Reshaping a nanobody against an SCP2 domain-containing protein

The target, an SCP2 domain-containing protein from Thermomonosporaceae: MSDALNALLDQIGTPKQLRELLAIEGVDDAFLEGFLQQAGAAPALDRIFGVMAERFSPERAGGRSGVVQWVVRMPDGDLPYRFAYGPHGATAERGTARRADVRLTVTAPVLVRLCAGRLNVVRALRERTLRFRGNPLVAARLPRWFDY

The starting nanobody: EVQLLESGGGLVQAGDSLRLSCAASGRTFRIAAMGWFRQAPGKEREFVAAIGWFTGSTYYADSVKGRFTISRDNAKNTVYLQMNSLKPEDTAIYYCAASRPGFLGDLSDPSSYDYWGQGTQVTVSS

The site lay on the target's helices, around Asn6 to Gln11, Gln17, Phe35, Ala39 and Pro43 to Glu54, with a short loop at Ile12 to Thr14. The nanobody's CDR1 loop faced the target's Arg47 and Glu54, CDR2 met Asp10 and a largely nonpolar patch around Phe35, and CDR3 lay against Gln11. Residues are numbered sequentially along each chain, not by an antibody scheme.

All structures and binding effects here were computed, not measured, and could be wrong. Each trial placed mutations in the best binder so far, called the parent sequence.

The first trial combined F29Q, R30H, I31Y and P101D. Benchmarked against the parent sequence, the variant ranked far lower for predicted binding. The binder's Phe29 had rested on the target's Gly50 and Glu54, and its Arg30 had formed a salt bridge with Glu54, which a mostly neutral histidine would struggle to replace. No reliable pose emerged to test that explanation.

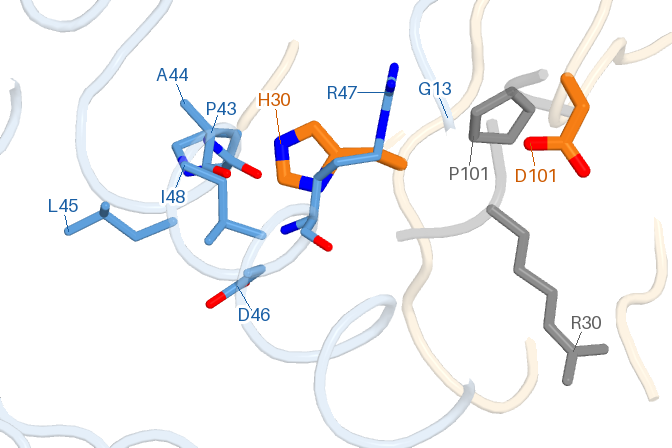
P101D and R30H overlaid on the parent's pose near target Asp46 and Arg47, with old side chains gray, new ones orange and target residues blue. Only one of the repeated predictions is pictured each time, with dashes for its possible hydrogen bonds; the text follows the consensus of the predictions, so the two can differ.

With F29I, I31K, G102R and F103Y, the binder was predicted to bind much worse, and its position became uncertain. The backbone of its Ile31 had hydrogen bonded to the target's Arg47, and that of Gly102 to Gln11 and Gln17. Two new positive charges near a target arginine may have been unfavorable.

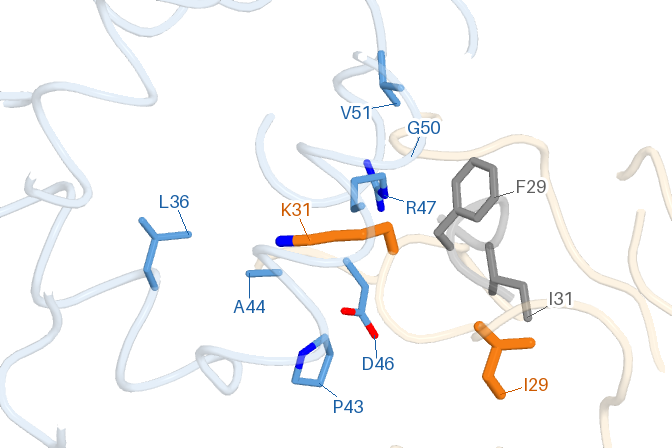
F29I and I31K overlaid on the parent's pose near target Asp46, Arg47 and Gly50.

Once the binder acquired F29Q, G52K, F54Y and L104P, the complex was expected to be far less stable. Its Phe54 had nestled among the target's Phe35, Ala39, Pro43 and Ala44, where a tyrosine hydroxyl might lack a partner. Its Leu104 had covered target Leu8, Gln11 and Gln17. Without a dependable structure, no single loss could be blamed.

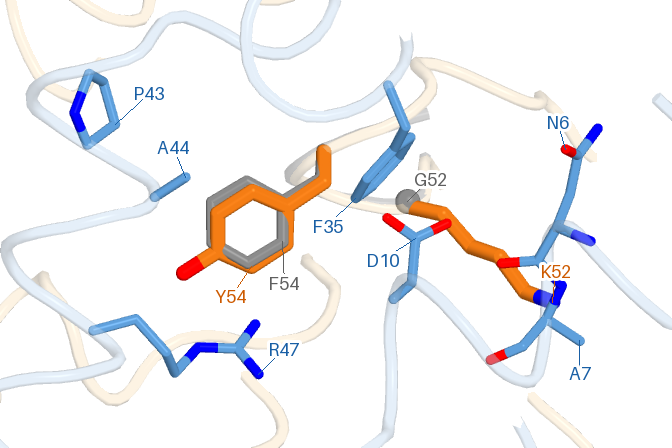
F54Y and G52K overlaid on the parent's pose near target Asp10, Phe35 and Arg47.

The I31Y, G52R, F54W and T55Y variant ranked far below the parent sequence for predicted binding. All four mutations added bulk, three of them in CDR2, where the binder's Phe54 and Thr55 had hydrogen bonded to the target's Asp10. Crowding was a plausible cause, although the new arrangement could not be resolved.

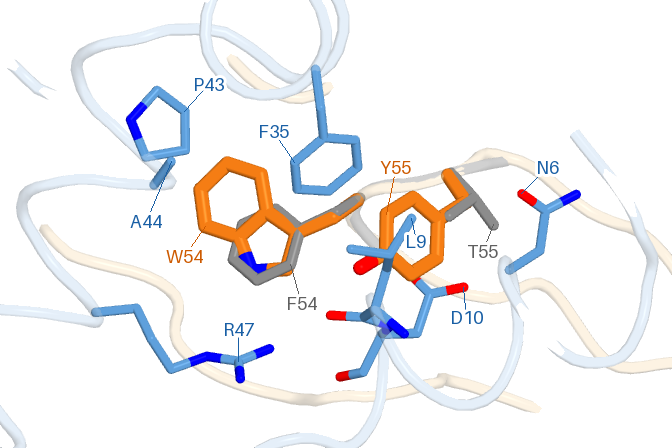
F54W and T55Y overlaid on the parent's pose near target Leu9, Asp10 and Phe35.

Making F29S, W53V, P101R and L104I gave much worse predicted binding, with no trustworthy pose. The binder's Pro101 had sat against the target's Arg47, so an arginine there may have brought like charges together. The other mutations removed two aromatic rings and reshaped the side chain facing target Leu8.

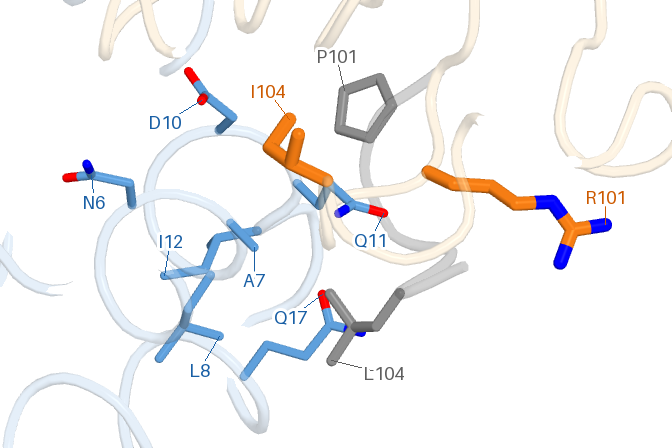
L104I and P101R overlaid on the parent's pose near target Leu8, Gln11 and Gln17.

Given R27Y, A32V, F54Y and P101Q, the modelled complex was far less stable. The binder's Arg27 had only grazed the target's Glu54, while its Ala32 lay close to Asp10, Gln11 and Arg47. Larger side chains at 32, 54 and 101 may have lacked room, but the model gave no clear placement.

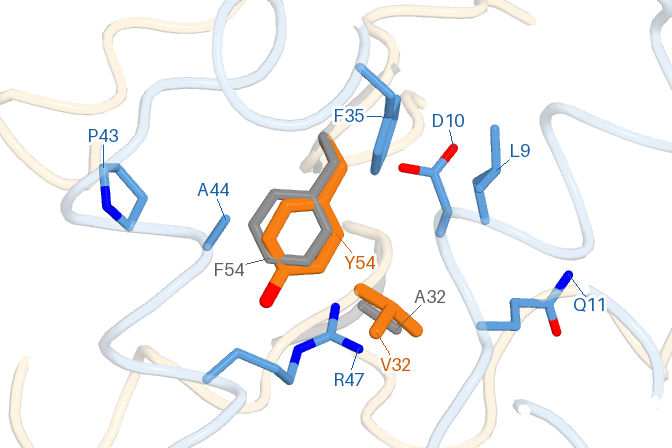
F54Y and A32V overlaid on the parent's pose near target Asp10, Gln11 and Phe35.

Compared with the parent sequence, the R27S, R30L, P101L and L104S variant ranked far lower for predicted binding. Leucine could not keep the binder's salt bridge to target Glu54, and serine offered little nonpolar surface to target Leu8. The pose was again too uncertain to separate these effects.

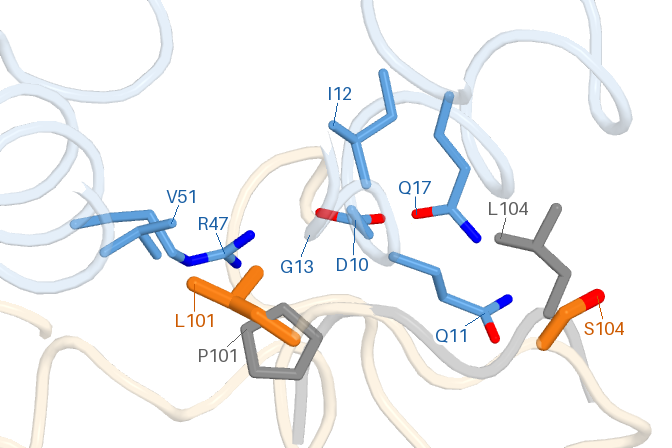
P101L and L104S overlaid on the parent's pose near target Gln11, Gln17 and Arg47.

With P101E and G102M, the binder was expected to bind much worse. Glutamate might have paired with the target's Arg47, but no convincing complex formed in the model. The binder's Gly102 had made a backbone-to-backbone hydrogen bond with target Gln11, a close approach that a side chain could plausibly obstruct.

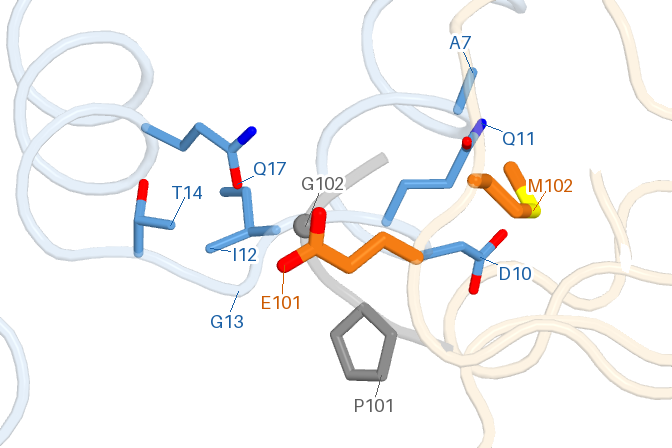
G102M and P101E overlaid on the parent's pose near target Gln11, Gly13 and Gln17.

After F29S and T55V, the complex was predicted to be less stable. The binder's Ser29 still touched the target's Gly50 but lost Glu54 and the hydrogen bond to Arg47. Valine, shaped like threonine but lacking its hydroxyl, reached target Phe35 and gave up the side-chain hydrogen bond to Asp10. The binder's Ser57 also lost its bond to target Asn6. New packing elsewhere apparently did not compensate, and the starting design remained the parent sequence.

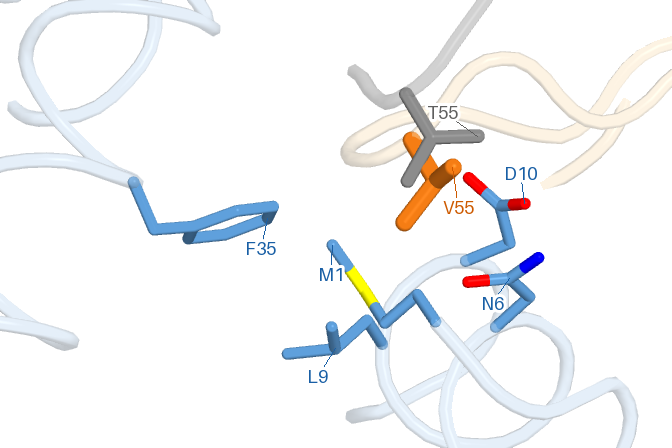
T55V with target Asn6, Leu9, Asp10 and Phe35.

The P101A and F103Y variant ranked higher than the parent sequence for predicted binding. The binder's Ala101 kept the contact with target Arg47, Tyr103 brushed Gln17 as well as Gln11, and Phe29 gained a contact with Asp46. Such modest changes did not clearly explain the gain, though replacing proline may have let CDR3 settle differently. Both mutations were carried forward.

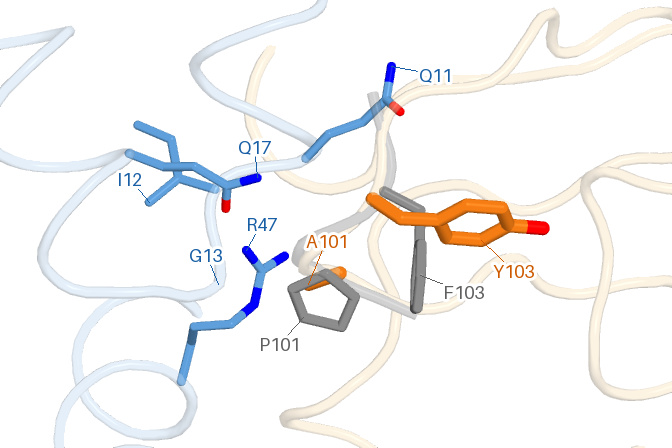
P101A and F103Y with target Gln11, Gln17 and Arg47.

Adding R27S, F29D, G52M and G105H made predicted binding much worse and left the pose undetermined. The binder's Phe29 had lain against the target's Asp46 and Glu54, likely poor neighbors for another acid. Its Gly52 and Gly105, next to target Asp10 and Gln11 respectively, both gained sizable side chains.

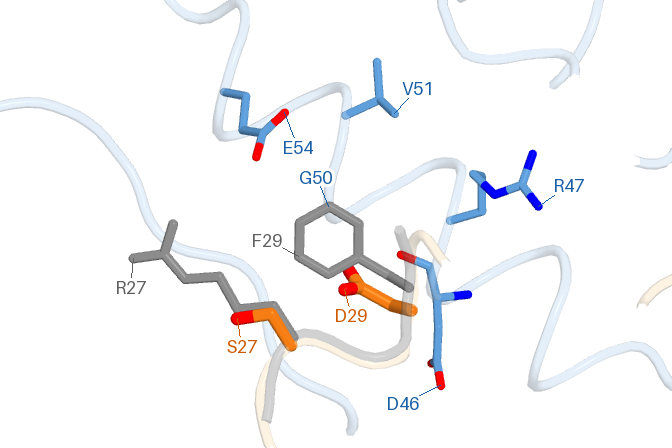
F29D and R27S overlaid on the parent's pose near target Asp46, Arg47 and Glu54.

With F29S and R30W in place, the complex was expected to be more stable. The binder's Ser29 kept its backbone bond to the target's Arg47 and its contact with Asp46. Position 30 gave up its salt bridge, but the broad tryptophan ring spread over target Gly13, Arg47, Gly50, Val51 and Glu54. Glycines leave open surface that a flat ring can cover, which may explain why F29S fared better here than with T55V. The binder's Gly102 lost its bond to target Gln17, while Ala101 and Leu104 gained contacts with Gln11 and Ala7. This became the parent sequence.

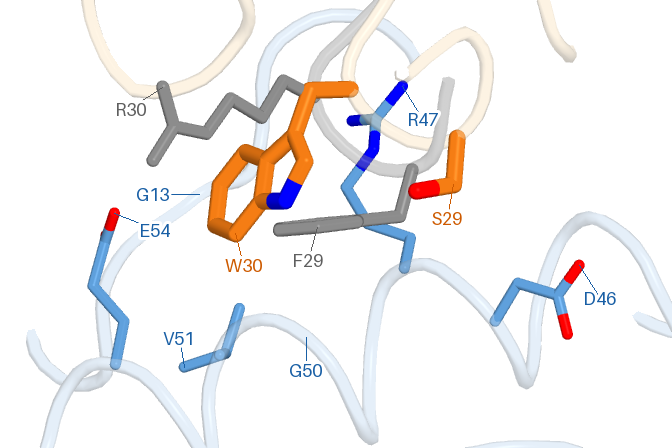
F29S and R30W with target Gly13, Arg47, Gly50, Val51 and Glu54.

Set against that parent, the R27H, A32V, F54W and T55A variant ranked far lower for predicted binding. The binder's Ala55 lost the side-chain bond to target Asp10 and the packing against Asn6, Asp10 and Phe35. Trp54, despite its size, no longer packed against target Asp10 or Pro43. The binder's Trp30 also slipped off target Arg47 and Gly50, though it gained a hydrogen bond to Glu54, suggesting that the disturbance spread across loops.

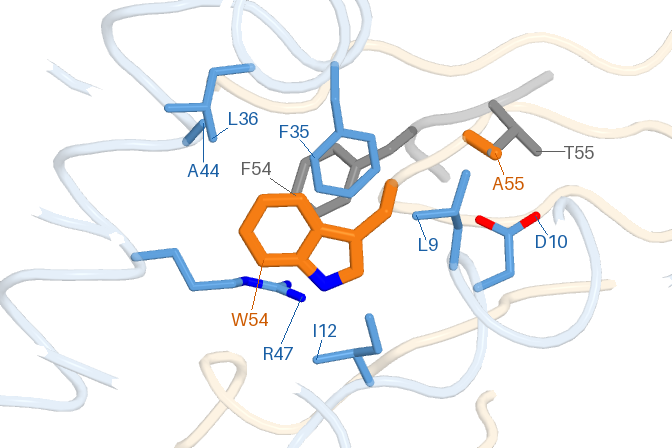
F54W and T55A with target Leu9, Asp10, Phe35 and Arg47.

Carrying G52Q, R100K, G102L and G105Y, the binder was predicted to bind much worse, with no credible pose. In the parent sequence, its Arg100 now supplied the salt bridge to target Glu54. Lysine preserved that charge, so filling three glycine positions beside target Asp10 and Gln11 seemed the likelier problem.

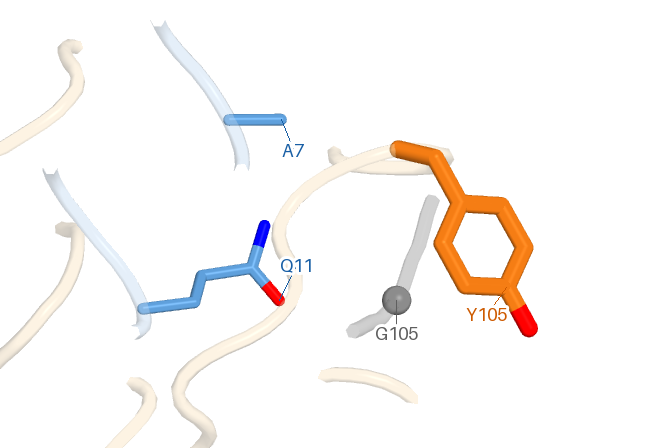
G105Y overlaid on the parent's pose near target Ala7 and Gln11.

When the binder acquired A32L and Y59H, the computed complex was far less stable and poorly defined. Its Tyr59 had only skimmed the target's Asp3, whereas Ala32 had pressed against Gln11. Leucine may have been too large there, although the pair was not separated.

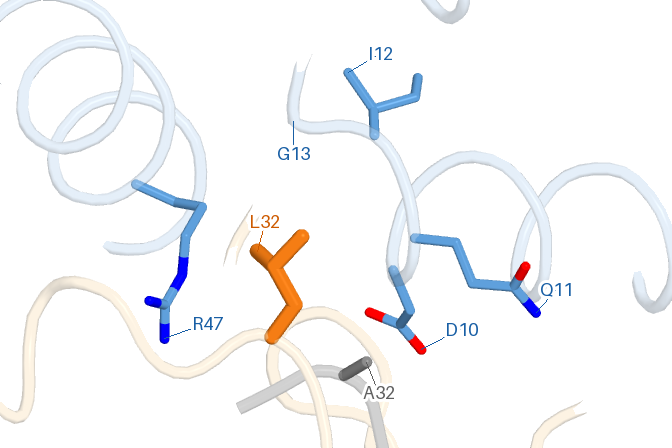
A32L with target Asp10, Gln11 and Arg47.

The R27H, A32G, A101L and G102T variant ranked far beneath the parent sequence for predicted binding. It removed the methyl group that binder position 32 had placed on target Gln11 and enlarged two CDR3 residues touching that same glutamine. A snug fit may have been upset, but the resulting pose was unreliable.

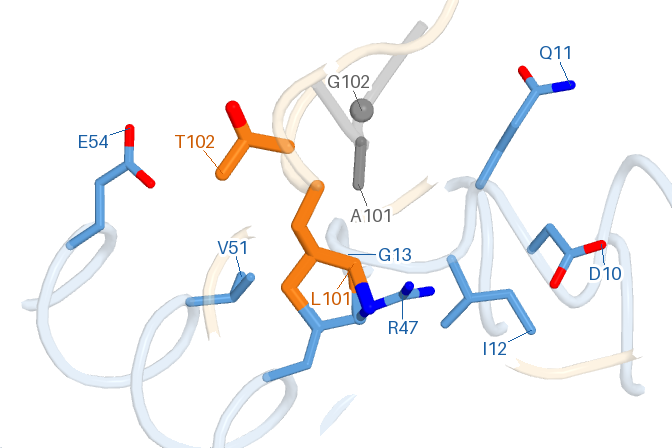
A101L and G102T with target Gln11, Gly13 and Arg47.

With G52D and A101G, the binder was expected to bind much worse, and it could not be placed with confidence. Aspartate at 52 would put a negative charge near the target's Asp10. Glycine at 101 removed the methyl group that had met target Gln11 and Arg47, and may have loosened CDR3.

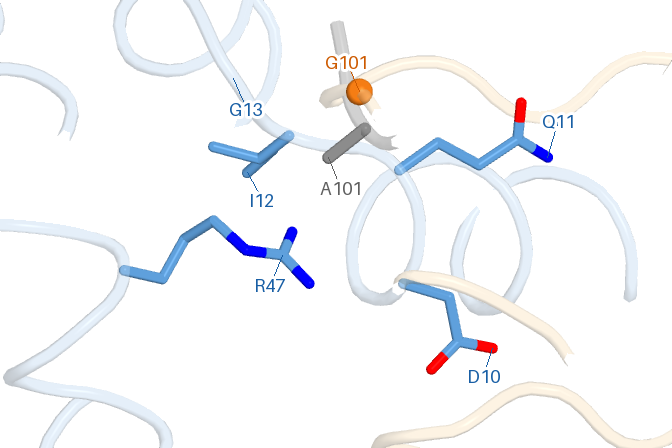
A101G overlaid on the parent's pose near target Gln11 and Arg47.

After W53V, Y59K, Y103W and G105N, the complex was predicted to be more stable. The binder's Val53 lacked the earlier backbone bond to target Asp10, Lys59 made no lasting contact, and Trp103 only brushed Gln11 and Gln17. Asn105 retained the backbone bond to target Gln11, while Ser57 traded its hydrogen bond to Asn6 for packing. These contacts did not account for the improvement. All four mutations were kept.

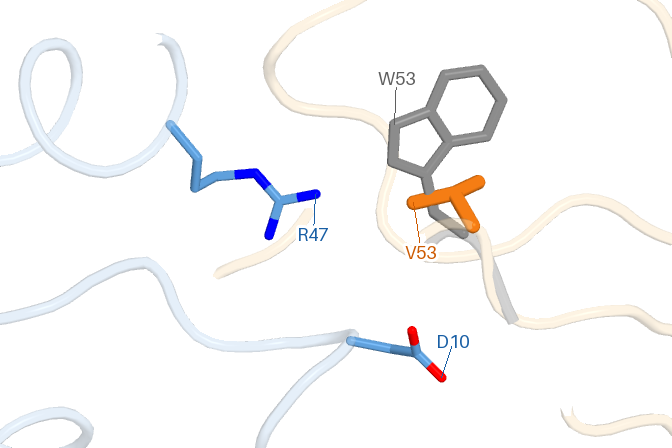
W53V with target Asp10 and Arg47.

That variant was the best overall and ranked far above the start for predicted binding, with a confidently modelled interface. It carried F29S, R30W, W53V, Y59K, P101A, F103W and G105N.

Its sequence: EVQLLESGGGLVQAGDSLRLSCAASGRTSWIAAMGWFRQAPGKEREFVAAIGVFTGSTKYADSVKGRFTISRDNAKNTVYLQMNSLKPEDTAIYYCAASRAGWLNDLSDPSSYDYWGQGTQVTVSS

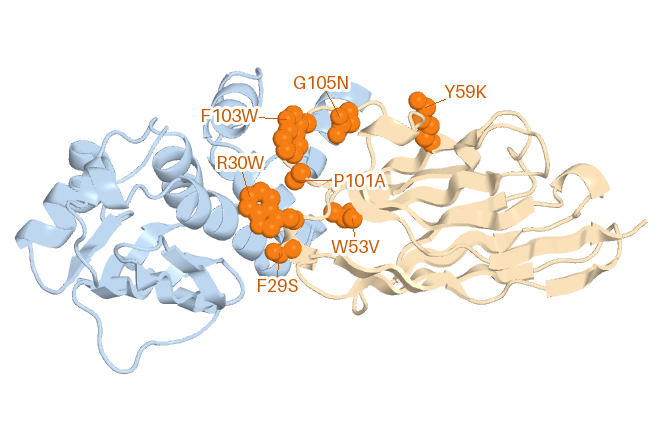
The final complex, with the target pale blue, the binder pale orange and side chains that differ from the start as orange spheres.

For this target, the predictions favored a binder that hydrogen bonded to Asp10, Gln11 and Arg47, largely through its backbone, and covered the surfaces beside them. In CDR1, that meant tryptophan at 30 over the target's Gly50 and Val51, paired with serine at 29, with Ile31 and Ala32 retained. In CDR2, it meant phenylalanine at 54 in the patch around target Phe35 and threonine at 55 offering its hydroxyl to Asp10. In CDR3, it meant arginine at 100 facing target Glu54, a small alanine at 101, glycine at 102 against Gln11 and leucine at 104 on Ala7.

The predictions disfavored every variant that gave binder Gly52 or Gly102 a side chain, altered Ala32, enlarged Phe54, removed Thr55 or put a long or charged residue at 101. Positions 53, 59, 103 and 105 had more latitude. Since the mutations always came in groups, these preferences remain inferences about each position.